# Fitting a nanobody to ribosomal protein uL22

The surface this nanobody covers is mostly helical, with charged side chains set among hydrophobic and aromatic ones. It belongs to uL22, a protein of the large subunit of the bacterial ribosome.

Target sequence: MESQAKSRFLRTSPLKMRRVLNQIKGQNVELALNYLHFSPKRSADFIEKALRSAVANFFESYEGKKITTHDLYIKHVRVDGGPALRRFRPMSMGRVGRIRRRTSHLTIVIEDKVKE

Starting nanobody: EVQLVESGGGVVQPGRSLRLSCAASGFNISIFAMHWVRQAPGKGLEWIGNIDYKGKTNYNPSLKSLVTISRDDSTNTLYLQMNSLRAEDTAIYYCARDIIGINPRPGDLRALDYWGKGTLVTVSS

Predicted complex (target, then binder):
């Protein structure tokens, strides 16, 4: 059995997102949550929220009692580039500079590895 | 491996306060939502409240003014403070771990995957 969660328009770049995701892909969900929860990186906060949503989705559809969080593994992670956000900052001498802020779309798929 | 051990129960007089502890092992209490649930003799389970992974607490509205849930991440311990105890608060008190993610549903006991054995609290003269 598997479940997923998607988070769109995250205010972090795909590159920053992938750096954190590479540390957790394929891992047990509980171990990944430990890593993400204590990471100081902003991307880890976005990923933790998505991972917890995937876990909630799993147990919302799961009707048995054998599977717990210990039995869940990260099957697939995907980051796509989202639209850039344009921001303005005051610059010296009264000018306003244009800044492009990248966004990301995150997909996390989890699965159980409990043998039937 | 995952274990929850409640302590601090016993016989107390009405009107007194009591603090229960739940020692967790085999997992990090700070990444899960943790719950307190009680069962009075001959009655069903009653959800008391929880504390989520960000430290936010939620309480059963009927008990909100009487209880406080806290945790100590350094000792991996969950606490339940109960005030102004009455005879109707006599019950076995359990701590439990939530398997549901960001938005644990208050009172949904199906979401609790590991339970302690409970500690008995008896409120009598």
């Amino acid at each position: 059995m598997e479940s997923q969660a998607k988070s769109r328009f995250l205010r972090t770049s795909p590159l920053k997102m992938r750096r954190v995701l590479n540390q957790i892909k394929g891992q047990n969900v509980e171990l990944a949550l430990n890593y993400l929860h204590f990471s100081p990186k902003r991307s880890a906060d976005f990923i933790e929220k998505a991972l917890r949503s995937a876990v909630a989705n799993f147990f919302e559809s799961y009707e048995g009692k054998k599977i717990t969080t210990h039995d869940l593994y990260i099957k697939h992670v995907r980051v796509d580039g989202g639209p850039a956000l344009r921001r303005f900052r005051p610059m010296s001498m009264g000018r306003v500079g244009r800044i492009r802020r990248r966004t990301s779309h995150l997909t996390i798929v989890i699965e159980d590895k409990v043998k039937e | 491996e995952v274990q929850l051990v409640e302590s601090g129960g016993g016989v107390v007089q009405p009107g007194r306060s009591l603090r229960l502890s739940c020692a967790a092992s085999g997992f990090n209490i700070s990444i899960f939502a943790m719950h307190w649930v009680r069962q009075a003799p001959g009655k069903g389970l009653e959800w008391i409240g929880n504390i989520d992974y960000k430290g936010k607490t939620n309480y059963n509205p009927s008990l909100k003014s009487l209880v406080t849930i806290s945790r100590d991440d350094s000792t991996n311990t969950l606490y339940l403070q109960m005030n102004s105890l009455r005879a109707e608060d006599t019950a076995i008190y359990y701590c439990a771990r939530d398997i549901i993610g960001i938005n644990p549903r208050p009172g949904d006991l199906r979401a609790l995957d590991y339970w302690g054995k409970g500690t008995l609290v008896t409120v009598s003269s």

All structures and changes in binding described here are predicted, not measured. Residues are numbered sequentially along each chain, not by an antibody scheme. Each trial makes substitutions in the running best, initially the starting nanobody, whose binding loops are CDR1, CDR2 and CDR3.

## Tyrosine 53 to asparagine, tyrosine 114 to valine

Tyr53 in CDR2 rests against the target's Glu48 and Arg52, and Tyr114 in CDR3 against its His70. Is the version with both replaced a better binder?

No, it is predicted to be poorer. It cannot be placed reliably on the target, so lost aromatic packing is only a possible explanation.

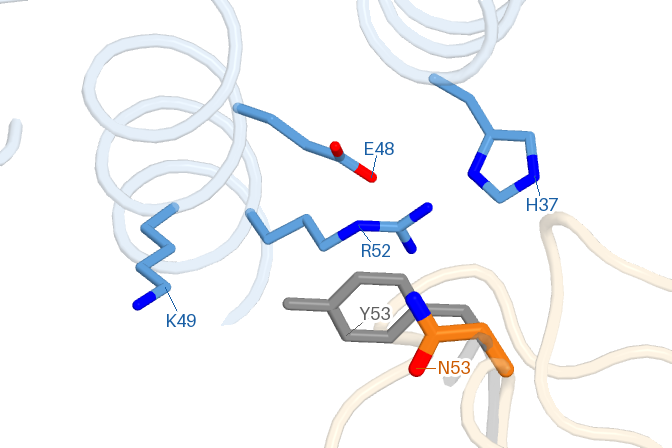
Tyrosine 53 to asparagine, with the old side chain gray, the new one orange, and target residues His37, Glu48, Lys49 and Arg52 blue. These views use one predicted model apiece and draw its polar contacts as dashes; only those that persist from model to model count as bonds in the text.

## Phenylalanine 32 to glutamine, isoleucine 99 to tryptophan

Phe32 in CDR1 lies against target Glu30, while Ile99 in CDR3 grazes target Val55, Phe59 and Thr69. Do these substitutions bring stronger binding?

No, predicted binding weakens. No dependable bound structure emerges to show whether the lost ring or the added bulk is responsible.

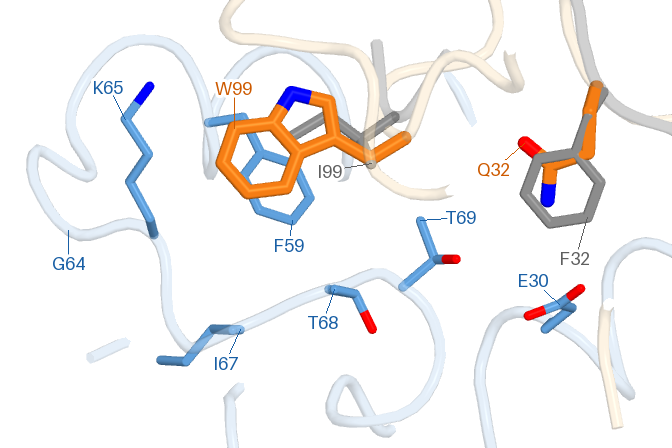
Phenylalanine 32 to glutamine and isoleucine 99 to tryptophan, with target residues including Glu30, Phe59 and Thr69.

## Isoleucine 31 to valine, isoleucine 100 to glycine

Ile31 in CDR1 contacts target Leu33, Asn34 and His37, and its backbone hydrogen-bonds to target Arg52. Ile100 in CDR3 meets target Ala56. Would this trimmed variant bind better or worse?

Better, by prediction, and it becomes the running best. Val31 keeps those contacts and adds target Phe38, while Gly100 only brushes target Arg52, Val55 and Ala56. Less bulk may let the loops settle against the helices, though neither substitution can be credited alone.

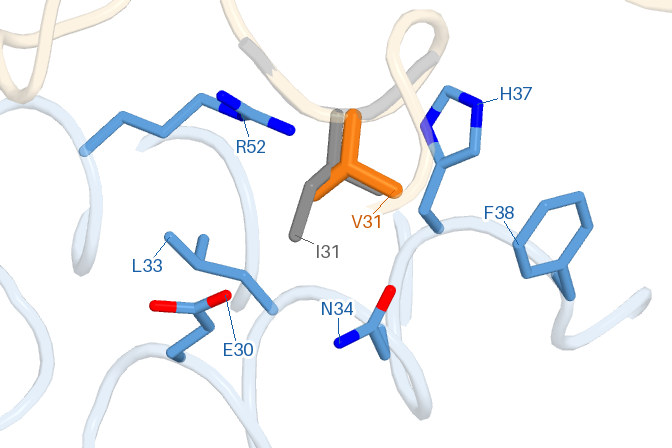
Isoleucine 31 to valine, with target Leu33, Asn34, His37, Phe38 and Arg52.

## Serine 30 to lysine, tyrosine 53 to tryptophan

The backbone of Ser30 in CDR1 hydrogen-bonds to target His37, and the binder's Tyr53 leans on target Glu48 and Arg52. How does this variant compare with the running best?

Its predicted affinity falls short. Lys30 skims target His37 and Phe38 without the hydrogen bond, and Trp53 keeps target Arg52 but trades Glu48 for His37. Either lost contact could account for the decline.

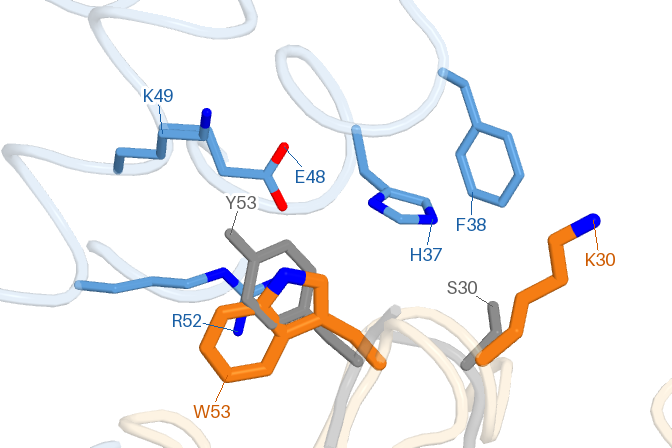
Serine 30 to lysine and tyrosine 53 to tryptophan, with target His37, Phe38, Glu48 and Arg52.

## Phenylalanine 32 to tyrosine, aspartate 113 to leucine

The binder's Phe32 touches target Glu30, and Asp113 in CDR3 touches target Thr68. Do the replacements make a better binder?

No, the prediction is a far poorer one, with no trustworthy placement. The added hydroxyl may crowd the interface, or leucine may suit its polar neighbor badly.

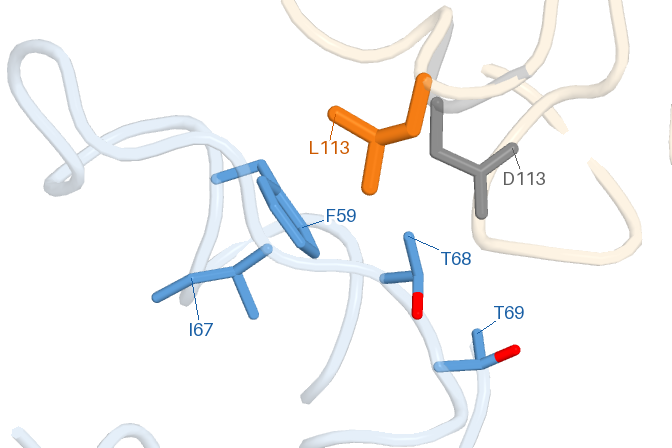
Aspartate 113 to leucine, laid onto the earlier design's pose near target Thr68 and Thr69.

## Aspartate 113 to asparagine

Here the binder's Asp113, beside target Thr68, loses its charge but keeps its size. Does stronger binding result?

No, predicted binding about matches the running best, which stays. Asn113 hydrogen-bonds to target Thr69 without evident benefit, and the negative charge appears dispensable.

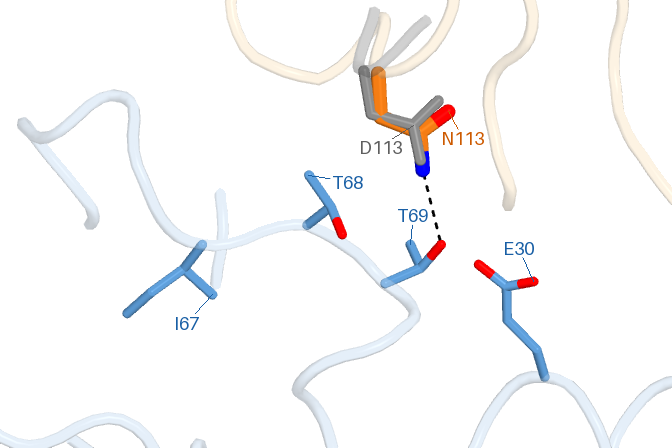
Aspartate 113 to asparagine, with target Glu30, Ile67, Thr68 and Thr69.

## Arginine 97 to serine, arginine 105 to histidine

In CDR3, Arg97 forms a salt bridge with target Glu30 and a hydrogen bond to target Thr69, while Arg105 pairs with target Glu60. Would the variant bind better or worse?

Far worse, as modelled. Its position on the target is uncertain, but removing the positive partners of both glutamates is a plausible cause.

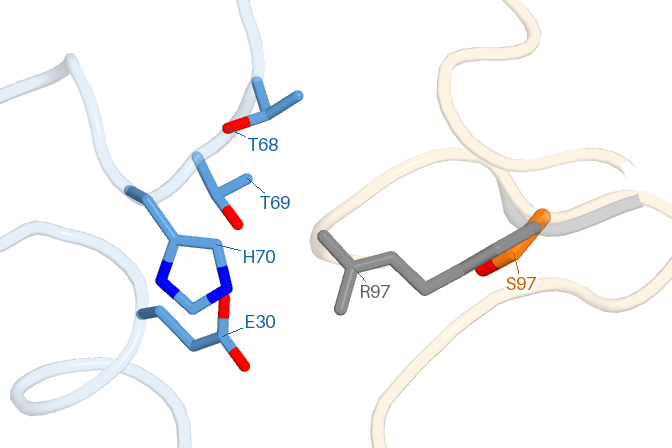
Arginine 97 to serine, laid onto the earlier design's pose near target Glu30 and Thr69.

## Isoleucine 99 to serine

In the running best, Ile99 sits against target Phe59 and Thr69. How does a small polar residue compare here?

It far outperforms isoleucine in predicted affinity and is carried forward. Ser99 still touches Phe59, and its backbone hydrogen-bonds to Thr69, which loses its bond to the binder's Arg97. The backbones of binder Gly100 and Ile102 gain hydrogen bonds to target Arg52, and binder Phe32 reaches target Leu33. The smaller side chain probably lets CDR3 seat its backbone more closely.

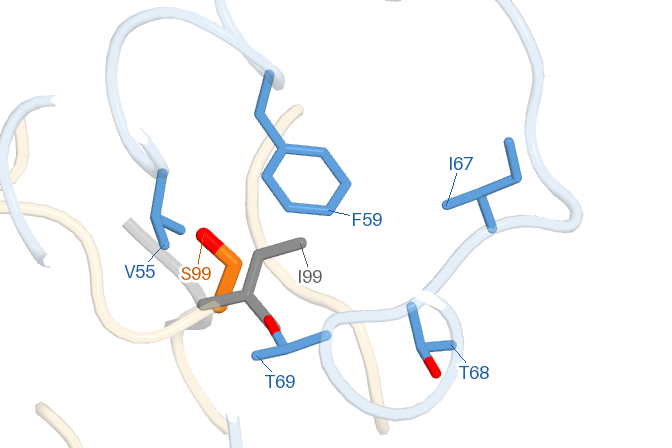
Isoleucine 99 to serine, with target Val55, Phe59 and Thr69.

## Methionine 34 to valine, serine 99 to asparagine

Met34 in CDR1 has no lasting target contact, while the binder's Ser99 engages target Phe59 and Thr69. Is this version a better binder?

Yes, it is predicted to be, and both substitutions are kept. Val34 stays off the target and Asn99 preserves serine's contacts. Framework Val2 gains target His70, and binder Lys54 no longer sits near the like-charged target Lys49. However, binder Ile102 and Arg105 lose contact with target Ser53 and Glu60, respectively. A subtle reseating may explain the gain, and either substitution could cause it.

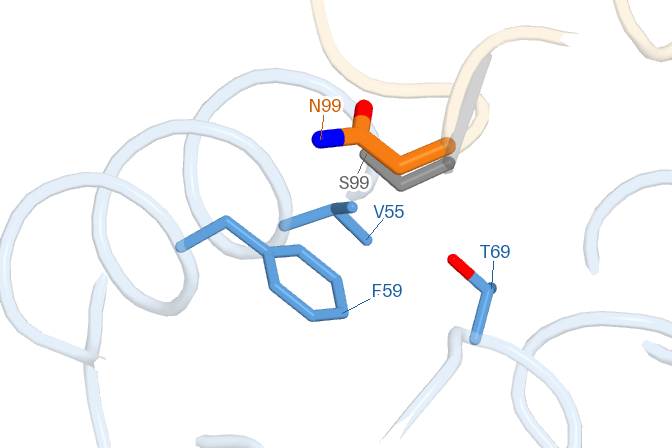
Serine 99 to asparagine, with target Val55, Phe59 and Thr69.

## Valine 31 to proline, arginine 97 to glutamine

The binder's Val31 nestles among target Leu33, Asn34, His37 and Phe38, its backbone bonded to target Arg52. Binder Arg97 pairs with target Glu30. Does replacing both strengthen binding?

No, computed binding weakens greatly, and no convincing complex emerges. Proline may distort CDR1, and neutral glutamine cannot form a salt bridge.

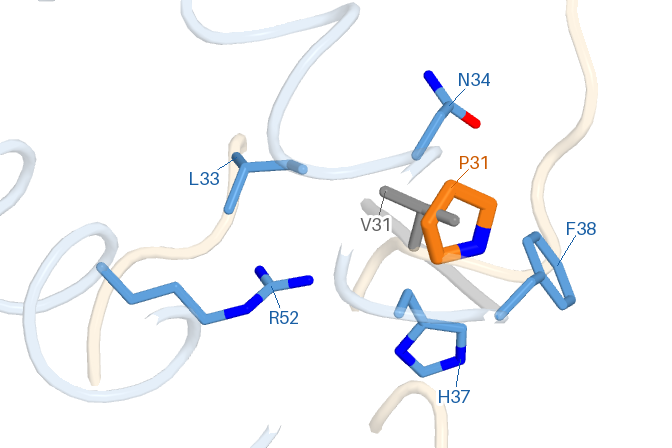
Valine 31 to proline, laid onto the earlier design's pose near target Leu33, Asn34, His37 and Phe38.

## Tyrosine 53 to lysine, tyrosine 114 to phenylalanine

The binder's Tyr53 now contacts target His37, Glu48 and Arg52. Its Tyr114 lies against target Thr68 and His70, hydrogen-bonding to the threonine. Would this variant bind better or worse?

It is expected to bind far worse. Lys53 puts a positive charge against target Arg52, and Phe114 keeps the packing but lacks the hydrogen bond. Repulsion and the missing hydroxyl may both contribute.

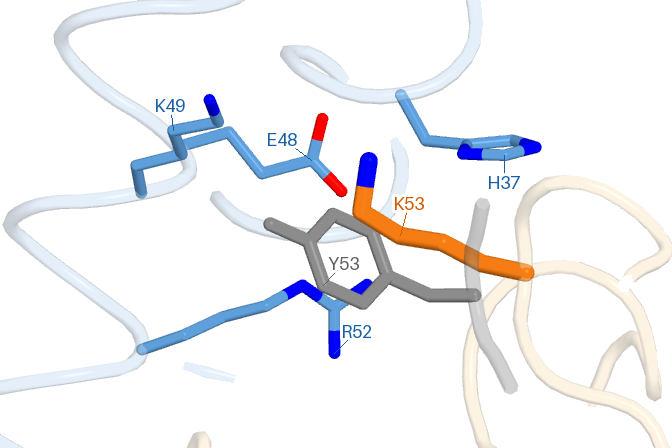
Tyrosine 53 to lysine, with target His37, Glu48, Lys49 and Arg52.

## Glycine 100 to aspartate, tyrosine 114 to phenylalanine

The backbone of binder Gly100 bonds to target Arg52, while binder Tyr114 engages target Thr68 and His70. How does the variant's affinity compare?

It falls far short in the prediction. Asp100 meets target Ala56, but the backbone bonds from binder positions 100 and 102 to Arg52 disappear. Phe114 retains only packing against Thr68, and binder Val2 also leaves His70. A side chain at 100 may displace the loop, though its effect cannot be separated from the hydroxyl's loss.

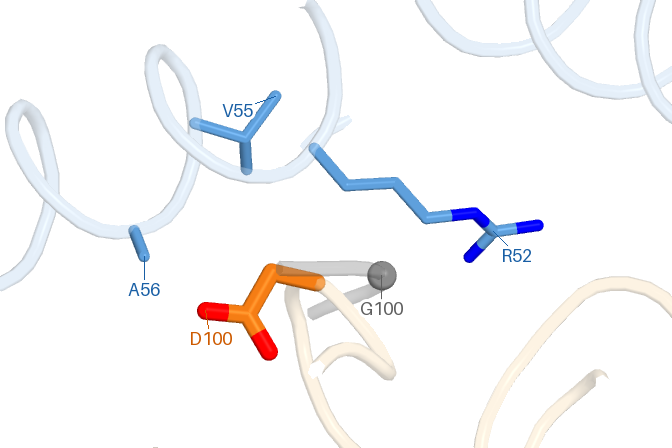
Glycine 100 to aspartate, with target Arg52, Val55 and Ala56.

## Arginine 97 to threonine

This trial changes only the binder's Arg97, the salt-bridge partner of target Glu30. Is the threonine version a better binder?

No, it is predicted to be far poorer. Thr97 makes no persistent contact, binder Val2 and Tyr53 lose target His70 and His37, respectively, and binder Tyr114 loses its bond to target Thr68. The salt bridge seems to steady the wider interface.

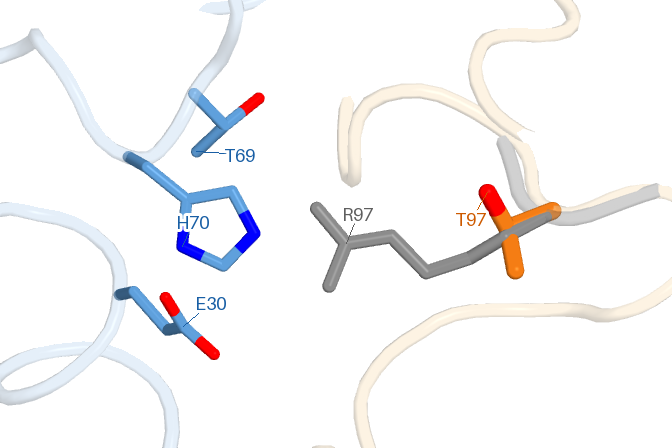
Arginine 97 to threonine, with target Glu30, Thr69 and His70.

## Asparagine 99 to isoleucine, isoleucine 102 to glycine

In CDR3, Asn99 touches target Phe59 and bonds through its backbone to target Thr69. Ile102 lies along target Lys49 and Arg52, bonding backbone to backbone with the latter. Do these substitutions bring stronger binding?

No, modelled binding weakens sharply. Ile99 keeps Phe59 but loses the Thr69 bond, which binder Arg97 regains, and Gly102 has no stable contact. The binder's Val2 contact and Tyr114 hydrogen bond also go. Isoleucine at 99 may undo the loop's closer seating.

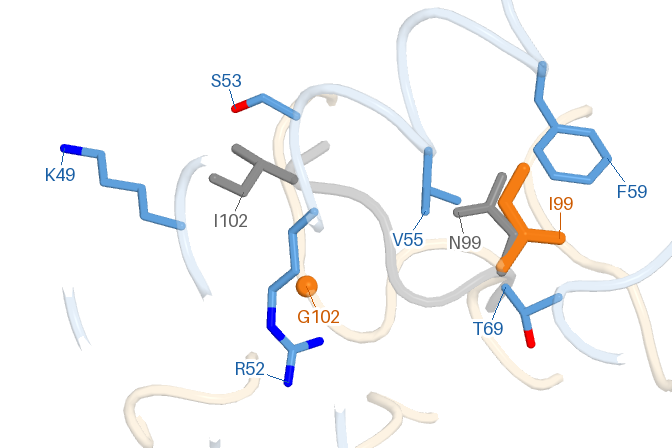
Asparagine 99 to isoleucine and isoleucine 102 to glycine, with target Lys49, Arg52, Phe59 and Thr69.

## Isoleucine 102 to glycine

Now the binder's Ile102, against target Lys49 and Arg52, changes alone. Would the variant bind better or worse?

Neither: predicted binding is about the same, and the running best stays. Gly102 loses its hold on the target, and binder Val2 leaves target His70, so these contacts apparently add little. That points to isoleucine at 99 as the main liability in the previous trial.

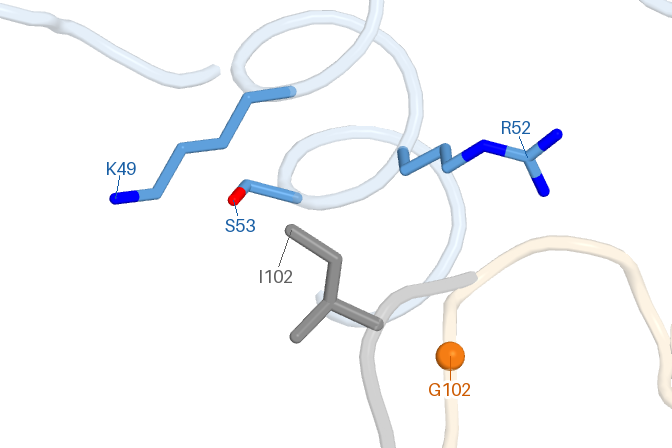
Isoleucine 102 to glycine, with target Lys49, Arg52 and Ser53.

## Glycine 100 to glutamate, glycine 101 to tyrosine

In CDR3, Gly100 bonds through its backbone to target Arg52, and Gly101 lightly touches target Arg52, Val55 and Ala56. How do larger residues compare?

They fall far short in predicted affinity, leaving the binding geometry unresolved. The loop may run too close to the helix to accommodate them, or need glycine's flexibility.

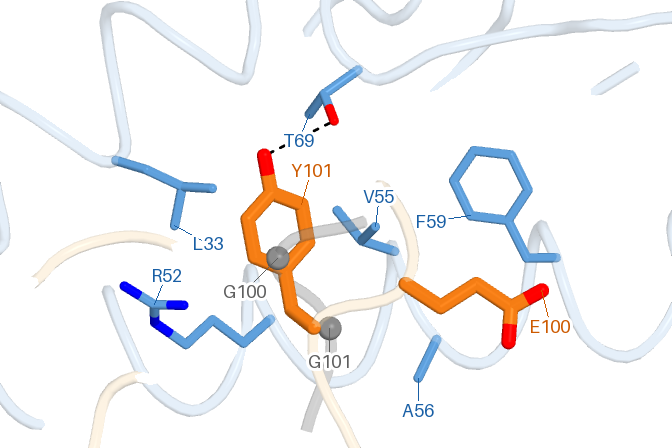
Glycine 100 to glutamate and glycine 101 to tyrosine, with target Arg52, Val55, Ala56 and Phe59.

## Arginine 97 to asparagine, isoleucine 102 to glutamine

The binder's Arg97 pairs with target Glu30, and its Ile102 rests on target Lys49 and Arg52. Do amides at both positions make a better binder?

No, a far poorer one is predicted. Neither new residue holds a contact, the nanobody shifts, and its Val2, Tyr53 and Tyr114 each lose an interaction. Since position 102 tolerates glycine, the broken salt bridge is the likelier cause.

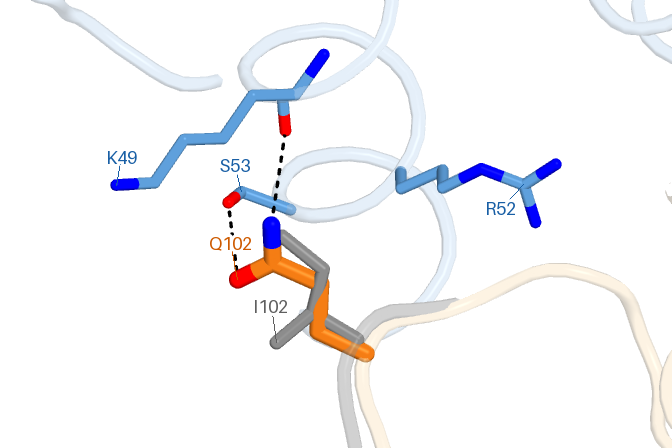
Isoleucine 102 to glutamine, with target Lys49, Arg52 and Ser53.

## What the predictions favor

The overall best design carries isoleucine 31 to valine, methionine 34 to valine, isoleucine 99 to asparagine and isoleucine 100 to glycine. It is predicted to bind far better than the start, with a confidently modelled interface.

Final sequence: EVQLVESGGGVVQPGRSLRLSCAASGFNISVFAVHWVRQAPGKGLEWIGNIDYKGKTNYNPSLKSLVTISRDDSTNTLYLQMNSLRAEDTAIYYCARDNGGINPRPGDLRALDYWGKGTLVTVSS

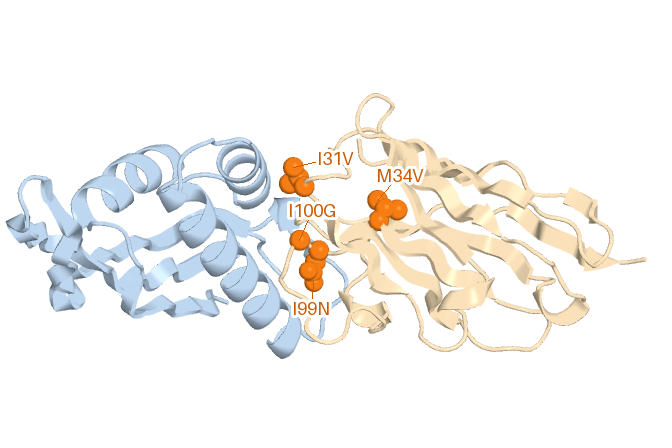
The final complex, with the target pale blue, the binder pale orange, and side chains that differ from the start as orange spheres.

Against this surface, the predictions most clearly favor arginine at binder position 97, paired with target Glu30, and a small polar residue, serine or asparagine, at 99. With glycines at 100 and 101, this appears to let the CDR3 backbone bond to target Thr69 and Arg52.

On the less direct evidence of paired substitutions, they also favor a compact Val31 against target Leu33, His37 and Phe38, and the binder's aromatic Phe32, Tyr53 and Tyr114, the last with its hydroxyl available to target Thr68. Binder positions 102 and 113 tolerate glycine and asparagine, respectively.

The predictions argue against removing the binder's Arg97, placing bulky hydrophobic residues at 99, enlarging the glycines that follow it, or setting a positive charge beside target Arg52.